The target is a tetratricopeptide repeat protein from Flavobacterium.

Target sequence: MRKIILTLILLCFSISYSQKSNDFVESGRLKYFQKKYAEALIDFDNAIKLDPKNAEAYFEKGLLYDASPELIQSFMRSFDYVMDNFNTAIQLNPNYDLAYFYRGLRKDKLGDYRGAISDYNKAIEIKQNDDDYYTYRGISKFKLKDNNGALIDYNKAIEINPKHAFPYGLRGVLKYNLGLKEEACLDFSKAGELGDKLSYDYIKQYCN

Starting nanobody (numbered sequentially, like the target): EVQLVESGGGLVQAGGSLRLSCVASGIIFKHNYMAWYRQPPGNERDWVATILSSRTYYADSVKGRFTVSRDNAKNTLYLQMNSLEPEDTATYYCWDMRRNIWGQGTLVTVSS

Structure prediction before any mutation:
């Protein structure tokens, strides 16, 4: 009886601290939207103080440091605080598909295309019907010269969301590099129909 | 290349409604904070509303009156503005957080 009551009381305090931590995450987001980056950082740090296992707070810090690298003191800039916060978010929540996706985007930006693909694979494993996860895995595969893998991923992204212009443009460029000019030009035309006006520059230069 | 195009602005009487649209191309729309900001004449650009996935966020001045939504298939962000007040008069801008890009804006004028 006494241990059960104490366990229930501790669970109630944990839920309350978790809710207060989430309130700080929401406050930090609002400040981020207002471009009050230093104040947003304070709120995310307060969220972590209240609940050090709040994966979302670390994820938002990672996004904040990526948007505002000036928040990092100059003597600490050799350390990748963006990556560190994404790593912590994933460690605290291994099913955080969005954190894997953004870590993959950062790895790709840093030239670690194989690491990016590995993170996109995890995002896809968690959420199999997301066209952006395939689109960006295809981009990293293309940068590794895995043209067949990139094509498969662009096709899957288009299957999931046939009205998104971006994968059509990417597939068009890939097909053109493979010597499939007619197919590439159809993809550029479709991307243009869907709102990608840069595809008409490709059509004018390469398809006529 | 990333492009944002706002539309749907115009002149409306106080108490009326407008629906703004922002068509996005060449961007990661679904997993990206997309937002509406507004710039009243002679003032700084103020945050209005943000959406990520199904989560929405609103400035206190517009809560209950404005609704942000999106259509992922059309890569279109919407702002439904109800119960408009003269203080809502502004140029309204669509914003992409990840790439820090803005549309050209659409003017909303609310008359007394």
């Amino acid at each position: 009886m006494r241990k059960i009551i104490l366990t229930l009381i501790l669970l109630c305090f944990s839920i309350s601290y978790s809710q207060k931590s989430n309130d700080f995450v929401e406050s930090g987001r609002l400040k981020y939207f207002q471009k009050k980056y230093a104040e947003a950082l304070i709120d995310f740090d307060n969220a972590i103080k209240l609940d050090p296992k709040n994966a979302e707070a670390y994820f938002e810090k990672g996004l904040l440091y990526d948007a505002s690298p000036e928040l990092i003191q100059s003597f600490m800039r050799s350390f990748d605080y963006v990556m560190d916060n994404f790593n912590t978010a994933i460690q605290l929540n291994p099913n955080y598909d969005l954190a894997y996706f953004y870590r993959g985007l950062r790895k790709d930006k840093l030239g670690d295309y194989r690491g990016a693909i590995s993170d996109y694979n995890k995002a896809i494993e968690i959420k199999q019907n997301d066209d952006d996860y395939y689109t960006y895995r295809g981009i990293s595969k293309f940068k590794l010269k895995d043209n067949n893998g990139a094509l498969i991923d662009y096709n899957k992204a288009i299957e999931i969301n046939p009205k998104h212009a971006f994968p059509y443009g990417l597939r068009g460029v890939l097909k053109y590099n493979l010597g499939l000019k007619e197919e590439a030009c159809l993809d550029f035309s479709k991307a243009g129909e869907l709102g990608d006006k840069l595809s008409y520059d490709y059509i004018k230069q390469y398809c006529n | 290349e990333v492009q944002l195009v706002e539309s749907g602005g115009g002149l409306v009487q106080a108490g009326g409604s407008l629906r703004l649209s922002c068509v996005a191309s060449g961007i990661i729309f679904k997993h990206n904070y997309m937002a509406w900001y507004r710039q009243p004449p002679g003032n700084e650009r103020d945050w209005v509303a943000t959406i990520l996935s199904s989560r929405t966020y609103y400035a206190d001045s517009v809560k209950g009156r404005f609704t942000v939504s999106r259509d992922n298939a059309k890569n279109t962000l919407y702002l439904q503005m109800n119960s408009l007040e003269p203080e809502d008069t502004a140029t309204y801008y669509c914003w992409d957080m990840r790439r820090n890009i803005w549309g050209q804006g659409t003017l909303v004028t609310v008359s007394s």

All structures and binding outcomes here were predicted by computer, and none was measured experimentally.

The first variant changed the binder's H to M at position 31, Y to M at 33 and R to S at 99, and was inferior by the score. No reliable pose emerged. H31 had hydrogen-bonded to target D130, Y33 to target R29 and E60, and R99 to target Y136. Losing so many polar partners together may explain the result.

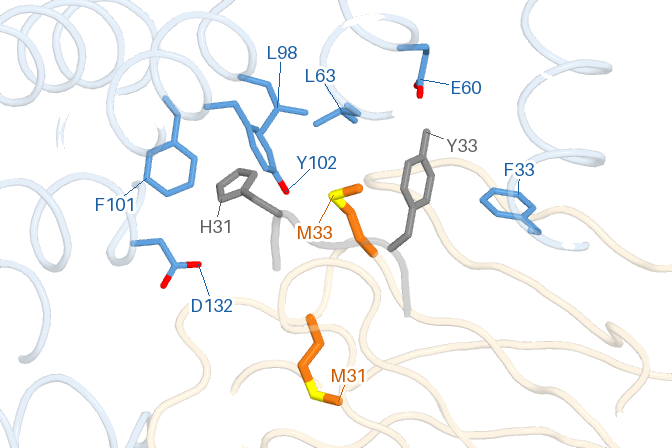
Y to M at 33 and H to M at 31, overlaid on the parent's pose near target F33, E60 and Y102, with old side chains gray, new ones orange and target residues blue. Each close-up shows one of several predicted models, with close polar atoms joined by dashes; the description keeps to bonds found in a majority of the models.

With I to M at position 27, F to V at 29 and Y to R at 57, the modelled interface deteriorated and the pose became uncertain. The first two positions had only grazed the target, whereas Y57 in CDR2 had lain against target E26, R29, L30 and F33, hydrogen-bonding to the first two. Arginine there would trade a broad ring for a positive charge beside target R29, a plausible penalty.

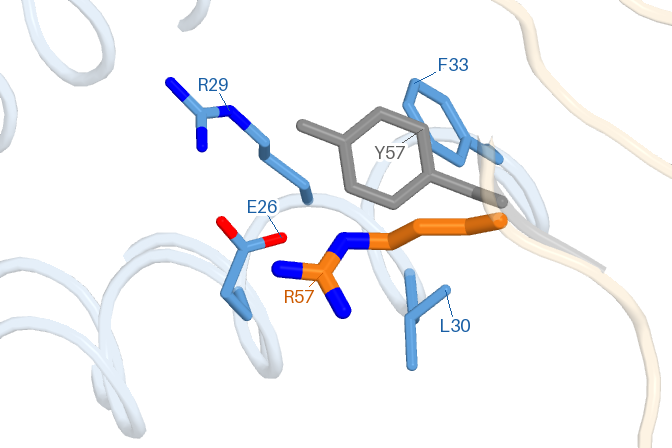
Y to R at 57, overlaid on the parent's pose beside target E26, R29, L30 and F33.

R to Y at position 98, in CDR3, was predicted to be beneficial, and this variant became the parent. The arginine had rested on target Y102 and L105. Tyrosine kept only the L105 contact, and binder Y57 lost its hydrogen bond to target E26. The contacts therefore did not explain the gain, although an uncharged ring may suit a leucine neighbour better.

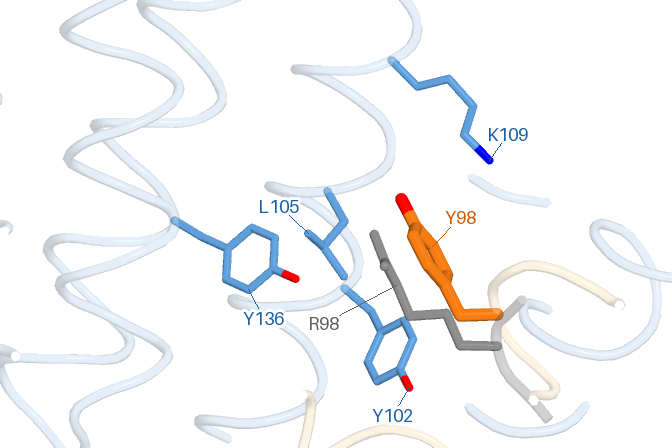
R to Y at 98, near target Y102 and L105.

Next came R to G at position 55, Y back to R at 98 and R to S at 99. This variant was far inferior by the score and had no dependable pose. Besides undoing the tyrosine substitution, it removed R55's salt bridge to target E56 and shortened the side chain that brushed target Y136.

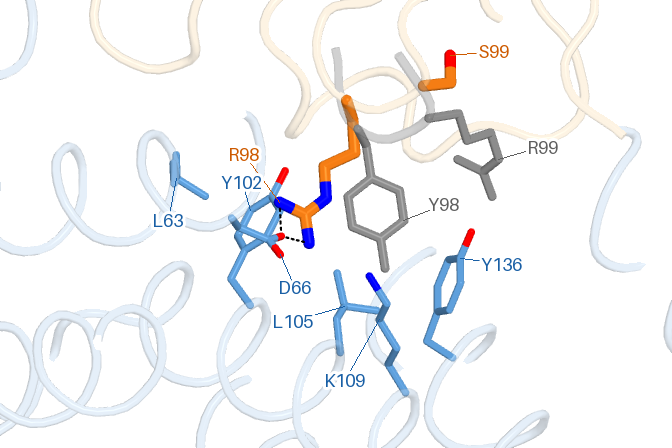
Y to R at 98 and R to S at 99, near target Y102, L105 and Y136.

G to N at position 26, Y to T at 57 and R to I at 99 were together predicted to be strongly deleterious. The binder could not be placed with confidence. G26 and R99 had made only marginal contacts, so suspicion fell on position 57, where threonine is probably too short to cover target L30 and F33.

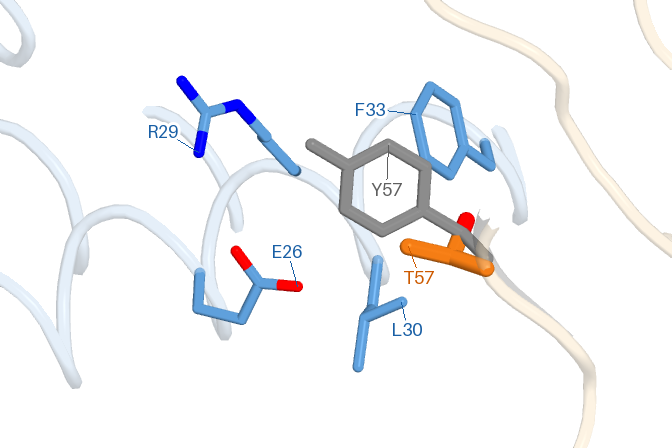
Y to T at 57, overlaid on the parent's pose near target R29, L30 and F33.

Combining I to H at position 27, Y to M at 57 and Y to R at 98 made the modelled interface deteriorate sharply, with no trustworthy pose. I27 had lacked a steady partner, but both tyrosines had packed against the target. Methionine kept hydrophobic character at 57, though perhaps not the flat shape that surface favored.

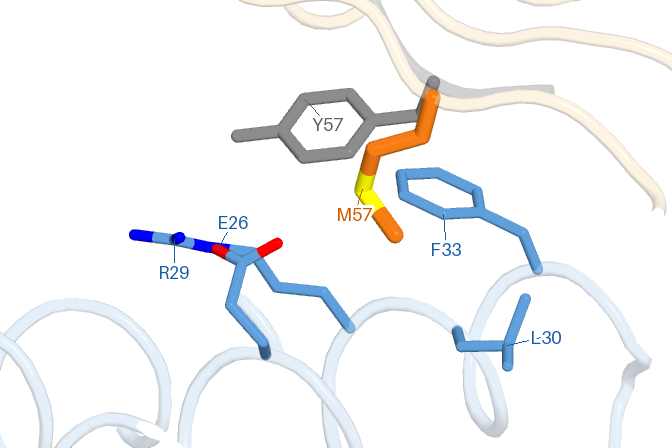
Y to M at 57, beside target R29, L30 and F33.

A variant carrying F to K at position 29, R to D at 55 and R to N at 99 was far inferior by the score. Its placement was unresolved. Lysine put a charge where a ring had skimmed target D132, and aspartate at 55 could have turned attraction to target E56 into repulsion.

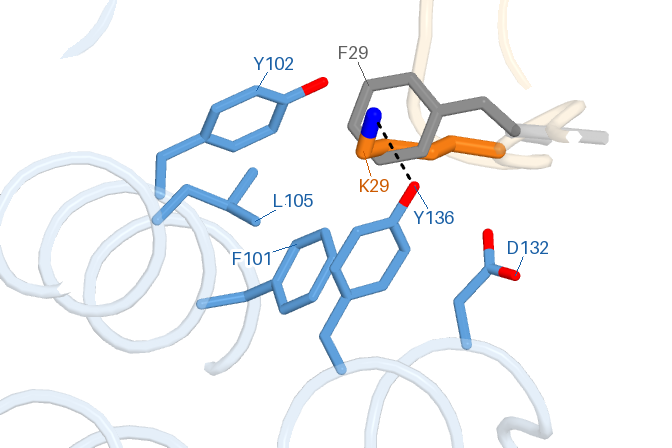
F to K at 29, near target F101, L105, D132 and Y136.

I to M at position 27, T to S at 50 and L to F at 52 were predicted to be neutral as a set, and were not kept. M27 formed a backbone hydrogen bond with target H164, serine preserved threonine's contact with target F33, and F52 settled onto target L98, which leucine had scarcely reached. Binder R55 also gained a salt bridge to target E26. Additional contacts did not guarantee a better prediction.

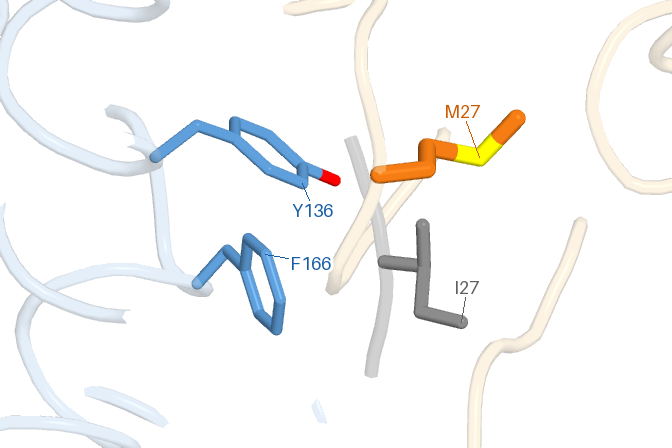
I to M at 27, near target Y136 and F166.

The modelled interface deteriorated greatly with G to V at position 26, L to Q at 52 and Y to K at 57. No convincing pose remained. Glutamine brought a polar group toward target L98, while lysine removed the ring lying on target L30 and F33. As with earlier replacements of Y57, the accompanying mutations obscured the cause.

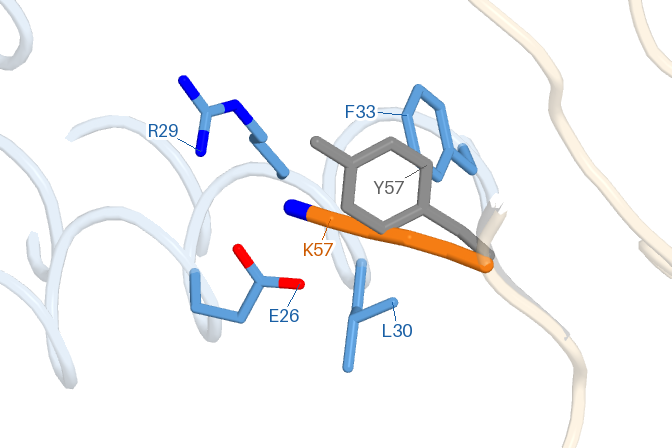
Y to K at 57, overlaid on the parent's pose near target E26, R29, L30 and F33.

F to Y at position 29, R to H at 55 and Y to S at 98 gave a variant far inferior by the score, without a settled pose. Serine would struggle to reach target L105 as tyrosine had. Histidine, mostly uncharged, would ease R55's repulsion with target R29 but also weaken its pairing with target E56.

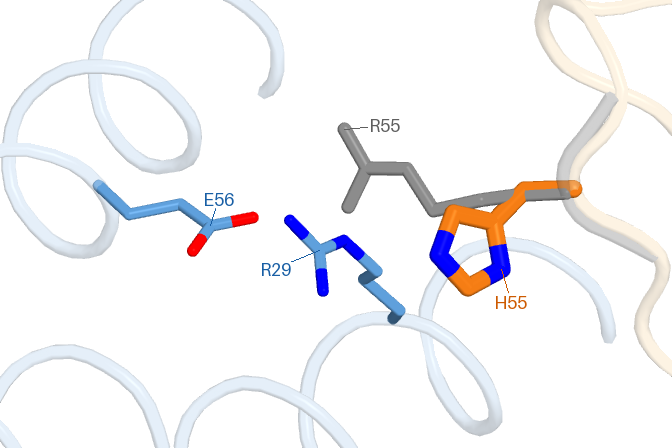
R to H at 55, overlaid on the parent's pose near target R29 and E56.

Changing I to L at position 27, H to L at 31 and R to Y at 55 was predicted to be highly deleterious, and left the pose in doubt. H31 in CDR1 had sat among target L98, F101, D130, D132 and Y133. Leucine could match the hydrophobic part of that pocket but could not replace the hydrogen bond to D130, a limitation it shared with methionine.

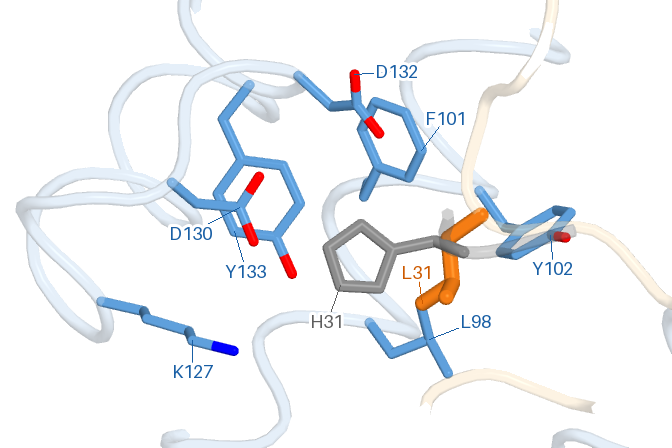
H to L at 31, overlaid on the parent's pose among target L98, F101, D130 and D132.

Y to N at position 33, on its own, was far inferior by the score and cost the binder its well-defined pose. This CDR1 tyrosine had packed on target F33 while hydrogen-bonding to target R29 and E60. Asparagine can also form hydrogen bonds, so the result suggested that tyrosine's reach and ring mattered as well as its polarity.

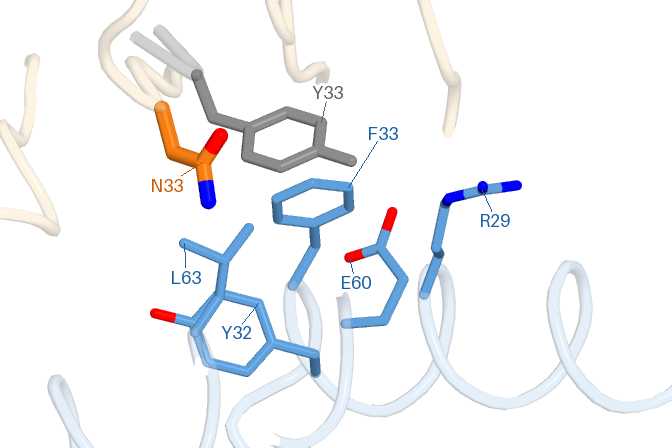
Y to N at 33, near target R29, F33 and E60.

After K to Q at position 30, N to L at 32 and Y to V at 98, the modelled interface deteriorated severely and no pose was credible. K30 had formed salt bridges with target D130 and D131, which uncharged glutamine cannot reproduce. N32 had only brushed target Y102, while valine offered less reach toward target L105.

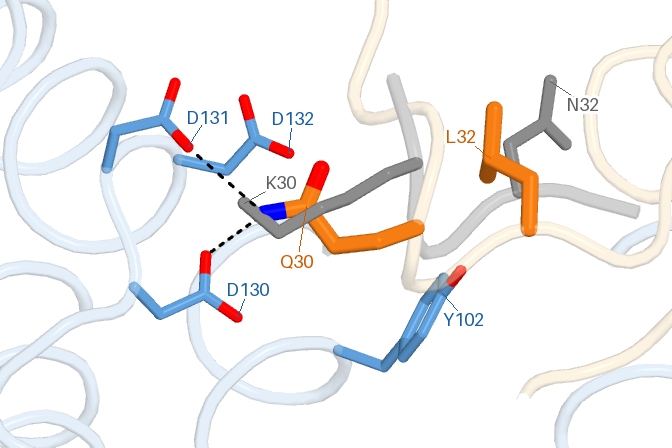
K to Q at 30 and N to L at 32, near target Y102, D130 and D131.

Taken alone, N to I at position 32 was predicted to be neutral, and the parent was retained. Both side chains made only glancing contact with target Y102, which probably explains the tolerance. Elsewhere, binder I27 and F29 gained packing on target F166 and D132, respectively, while Y57 lost packing on target E26.

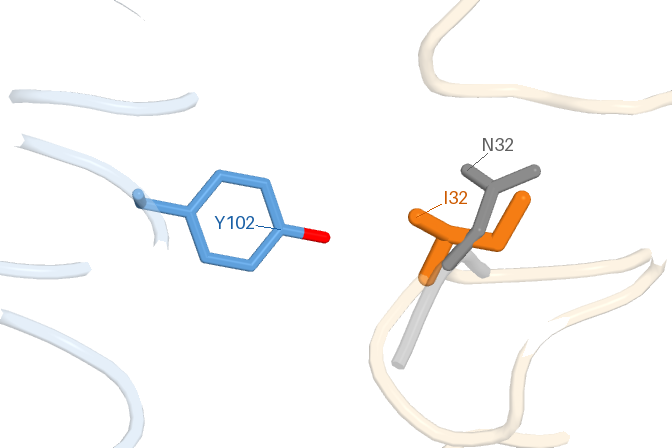
N to I at 32, beside target Y102.

With H to N at position 31, N to I at 32 and L to M at 52, the modelled interface improved greatly, and all three mutations passed into the new parent. N31 kept histidine's packing on target L98 and F101, its hydrogen bond to D130 and its backbone bond to Y102. It gave up some packing, including on target Y133, but added a hydrogen bond to D132. A compact amide plausibly suited these paired aspartates. M52 packed on target L98, I32 stayed peripheral, and binder Y33 gained packing on target Y32 and E60. The earlier neutral result for I32 pointed toward 31, 52 or the combination, without separating them.

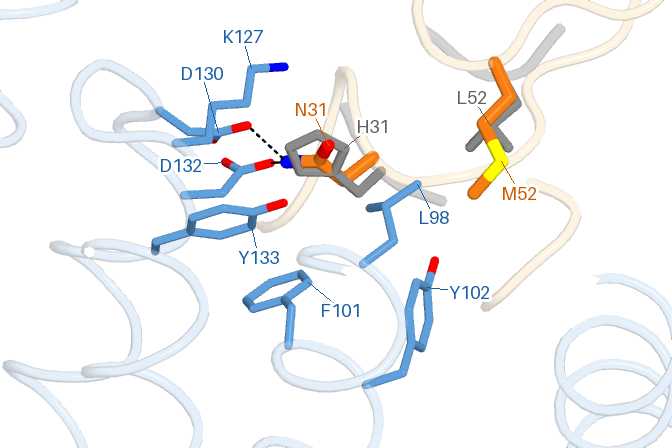
H to N at 31 and L to M at 52, near target L98, F101, D130 and D132.

K to A at position 30, I to K at 32 and Y to R at 33 were jointly predicted to be strongly deleterious. No stable placement was found. Alanine removed the salt bridges to target D130 and D131. Arginine might pair with target E60, but it would face target R29 and lack the ring that had packed on target Y32, F33 and L63.

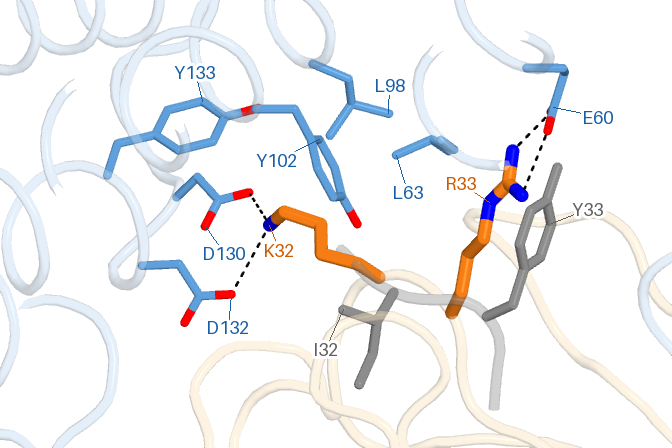
Y to R at 33 and I to K at 32, near target E60, L63 and Y102.

The single mutation M to R at position 97, in CDR3, was far inferior by the score. Methionine had packed on target Y32 and F33. Arginine retained Y32, reached L63, hydrogen-bonded to both and made a salt bridge with target D66, but lost F33. Binder Y33 also lost packing on target Y32 and E60, and I28 on target F101. The new polar bonds apparently could not offset disturbed packing and the cost of partly burying a charge.

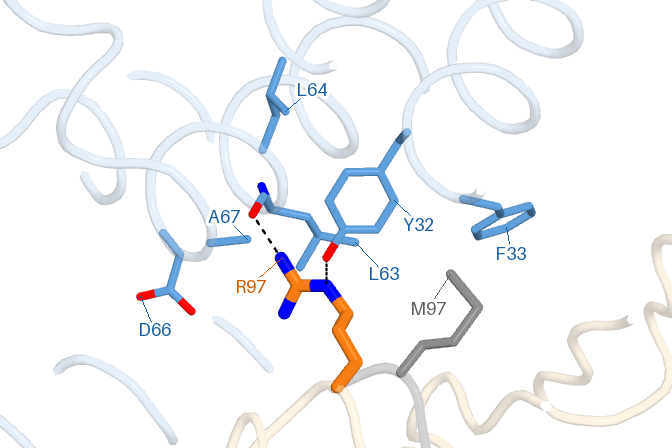
M to R at 97, among target Y32, F33, L63 and D66.

G to I at position 26, I to M at 27 and R to K at 55 produced a variant superior by the score, which became the parent. G26 had made a backbone hydrogen bond to target H164, and I26 instead packed on target F166. Position 27 moved from target Y136 and F166 onto H164. Binder F29 took over from I28 on target F101 and Y136, and K30 gained a backbone bond to target D132, suggesting that CDR1 had resettled. K55 had no steady partner, shedding both the salt bridge to target E56 and the repulsion with R29. No single mutation could be credited.

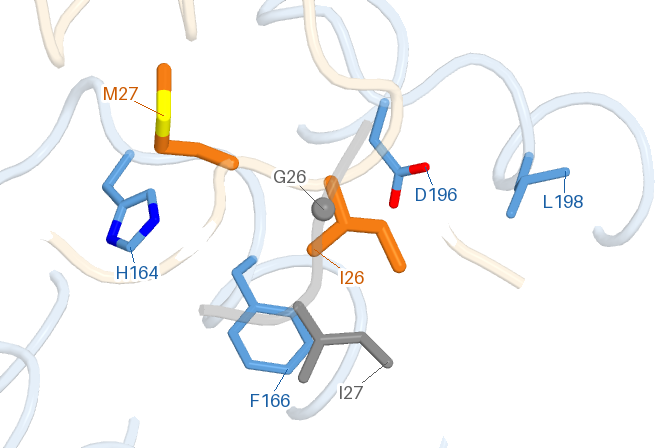
I to M at 27 and G to I at 26, with the old binder overlaid on the new pose near target H164 and F166.

That variant was the best overall, far superior to the starting design by the score and with a confidently predicted interface. It carried I26, M27, N31, I32, M52, K55 and Y98.

Final sequence: EVQLVESGGGLVQAGGSLRLSCVASIMIFKNIYMAWYRQPPGNERDWVATIMSSKTYYADSVKGRFTVSRDNAKNTLYLQMNSLEPEDTATYYCWDMYRNIWGQGTLVTVSS

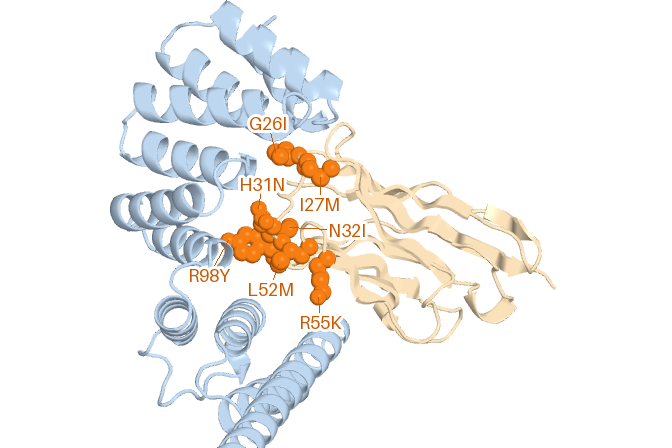
The final complex, with the target pale blue, the binder pale orange and side chains differing from the start as orange spheres.

For this target, the predictions favored hydrophobic cover around its F33, supplied by binder Y33, Y57 and M97, with framework W47 alongside. The clearest preferences were for tyrosine at 33, which also bonded to target R29 and E60, and methionine over arginine at 97. At the target's acidic D130 to D132 stretch, they favored a positive K30 and a compact hydrogen-bonding residue at 31. Neighbouring nonpolar surfaces suited aromatic side chains at binder 29 and 98 and hydrophobic ones at 26, 27 and 52, although only tyrosine at 98 was tested alone. Position 32 accepted either asparagine or isoleucine.

The predictions argued against shortening Y33 or trading packing at 97 for a salt bridge. Less directly, since these mutations came in groups, they disfavored replacing Y57 or R99, removing the charge at 30 and making position 31 purely hydrophobic.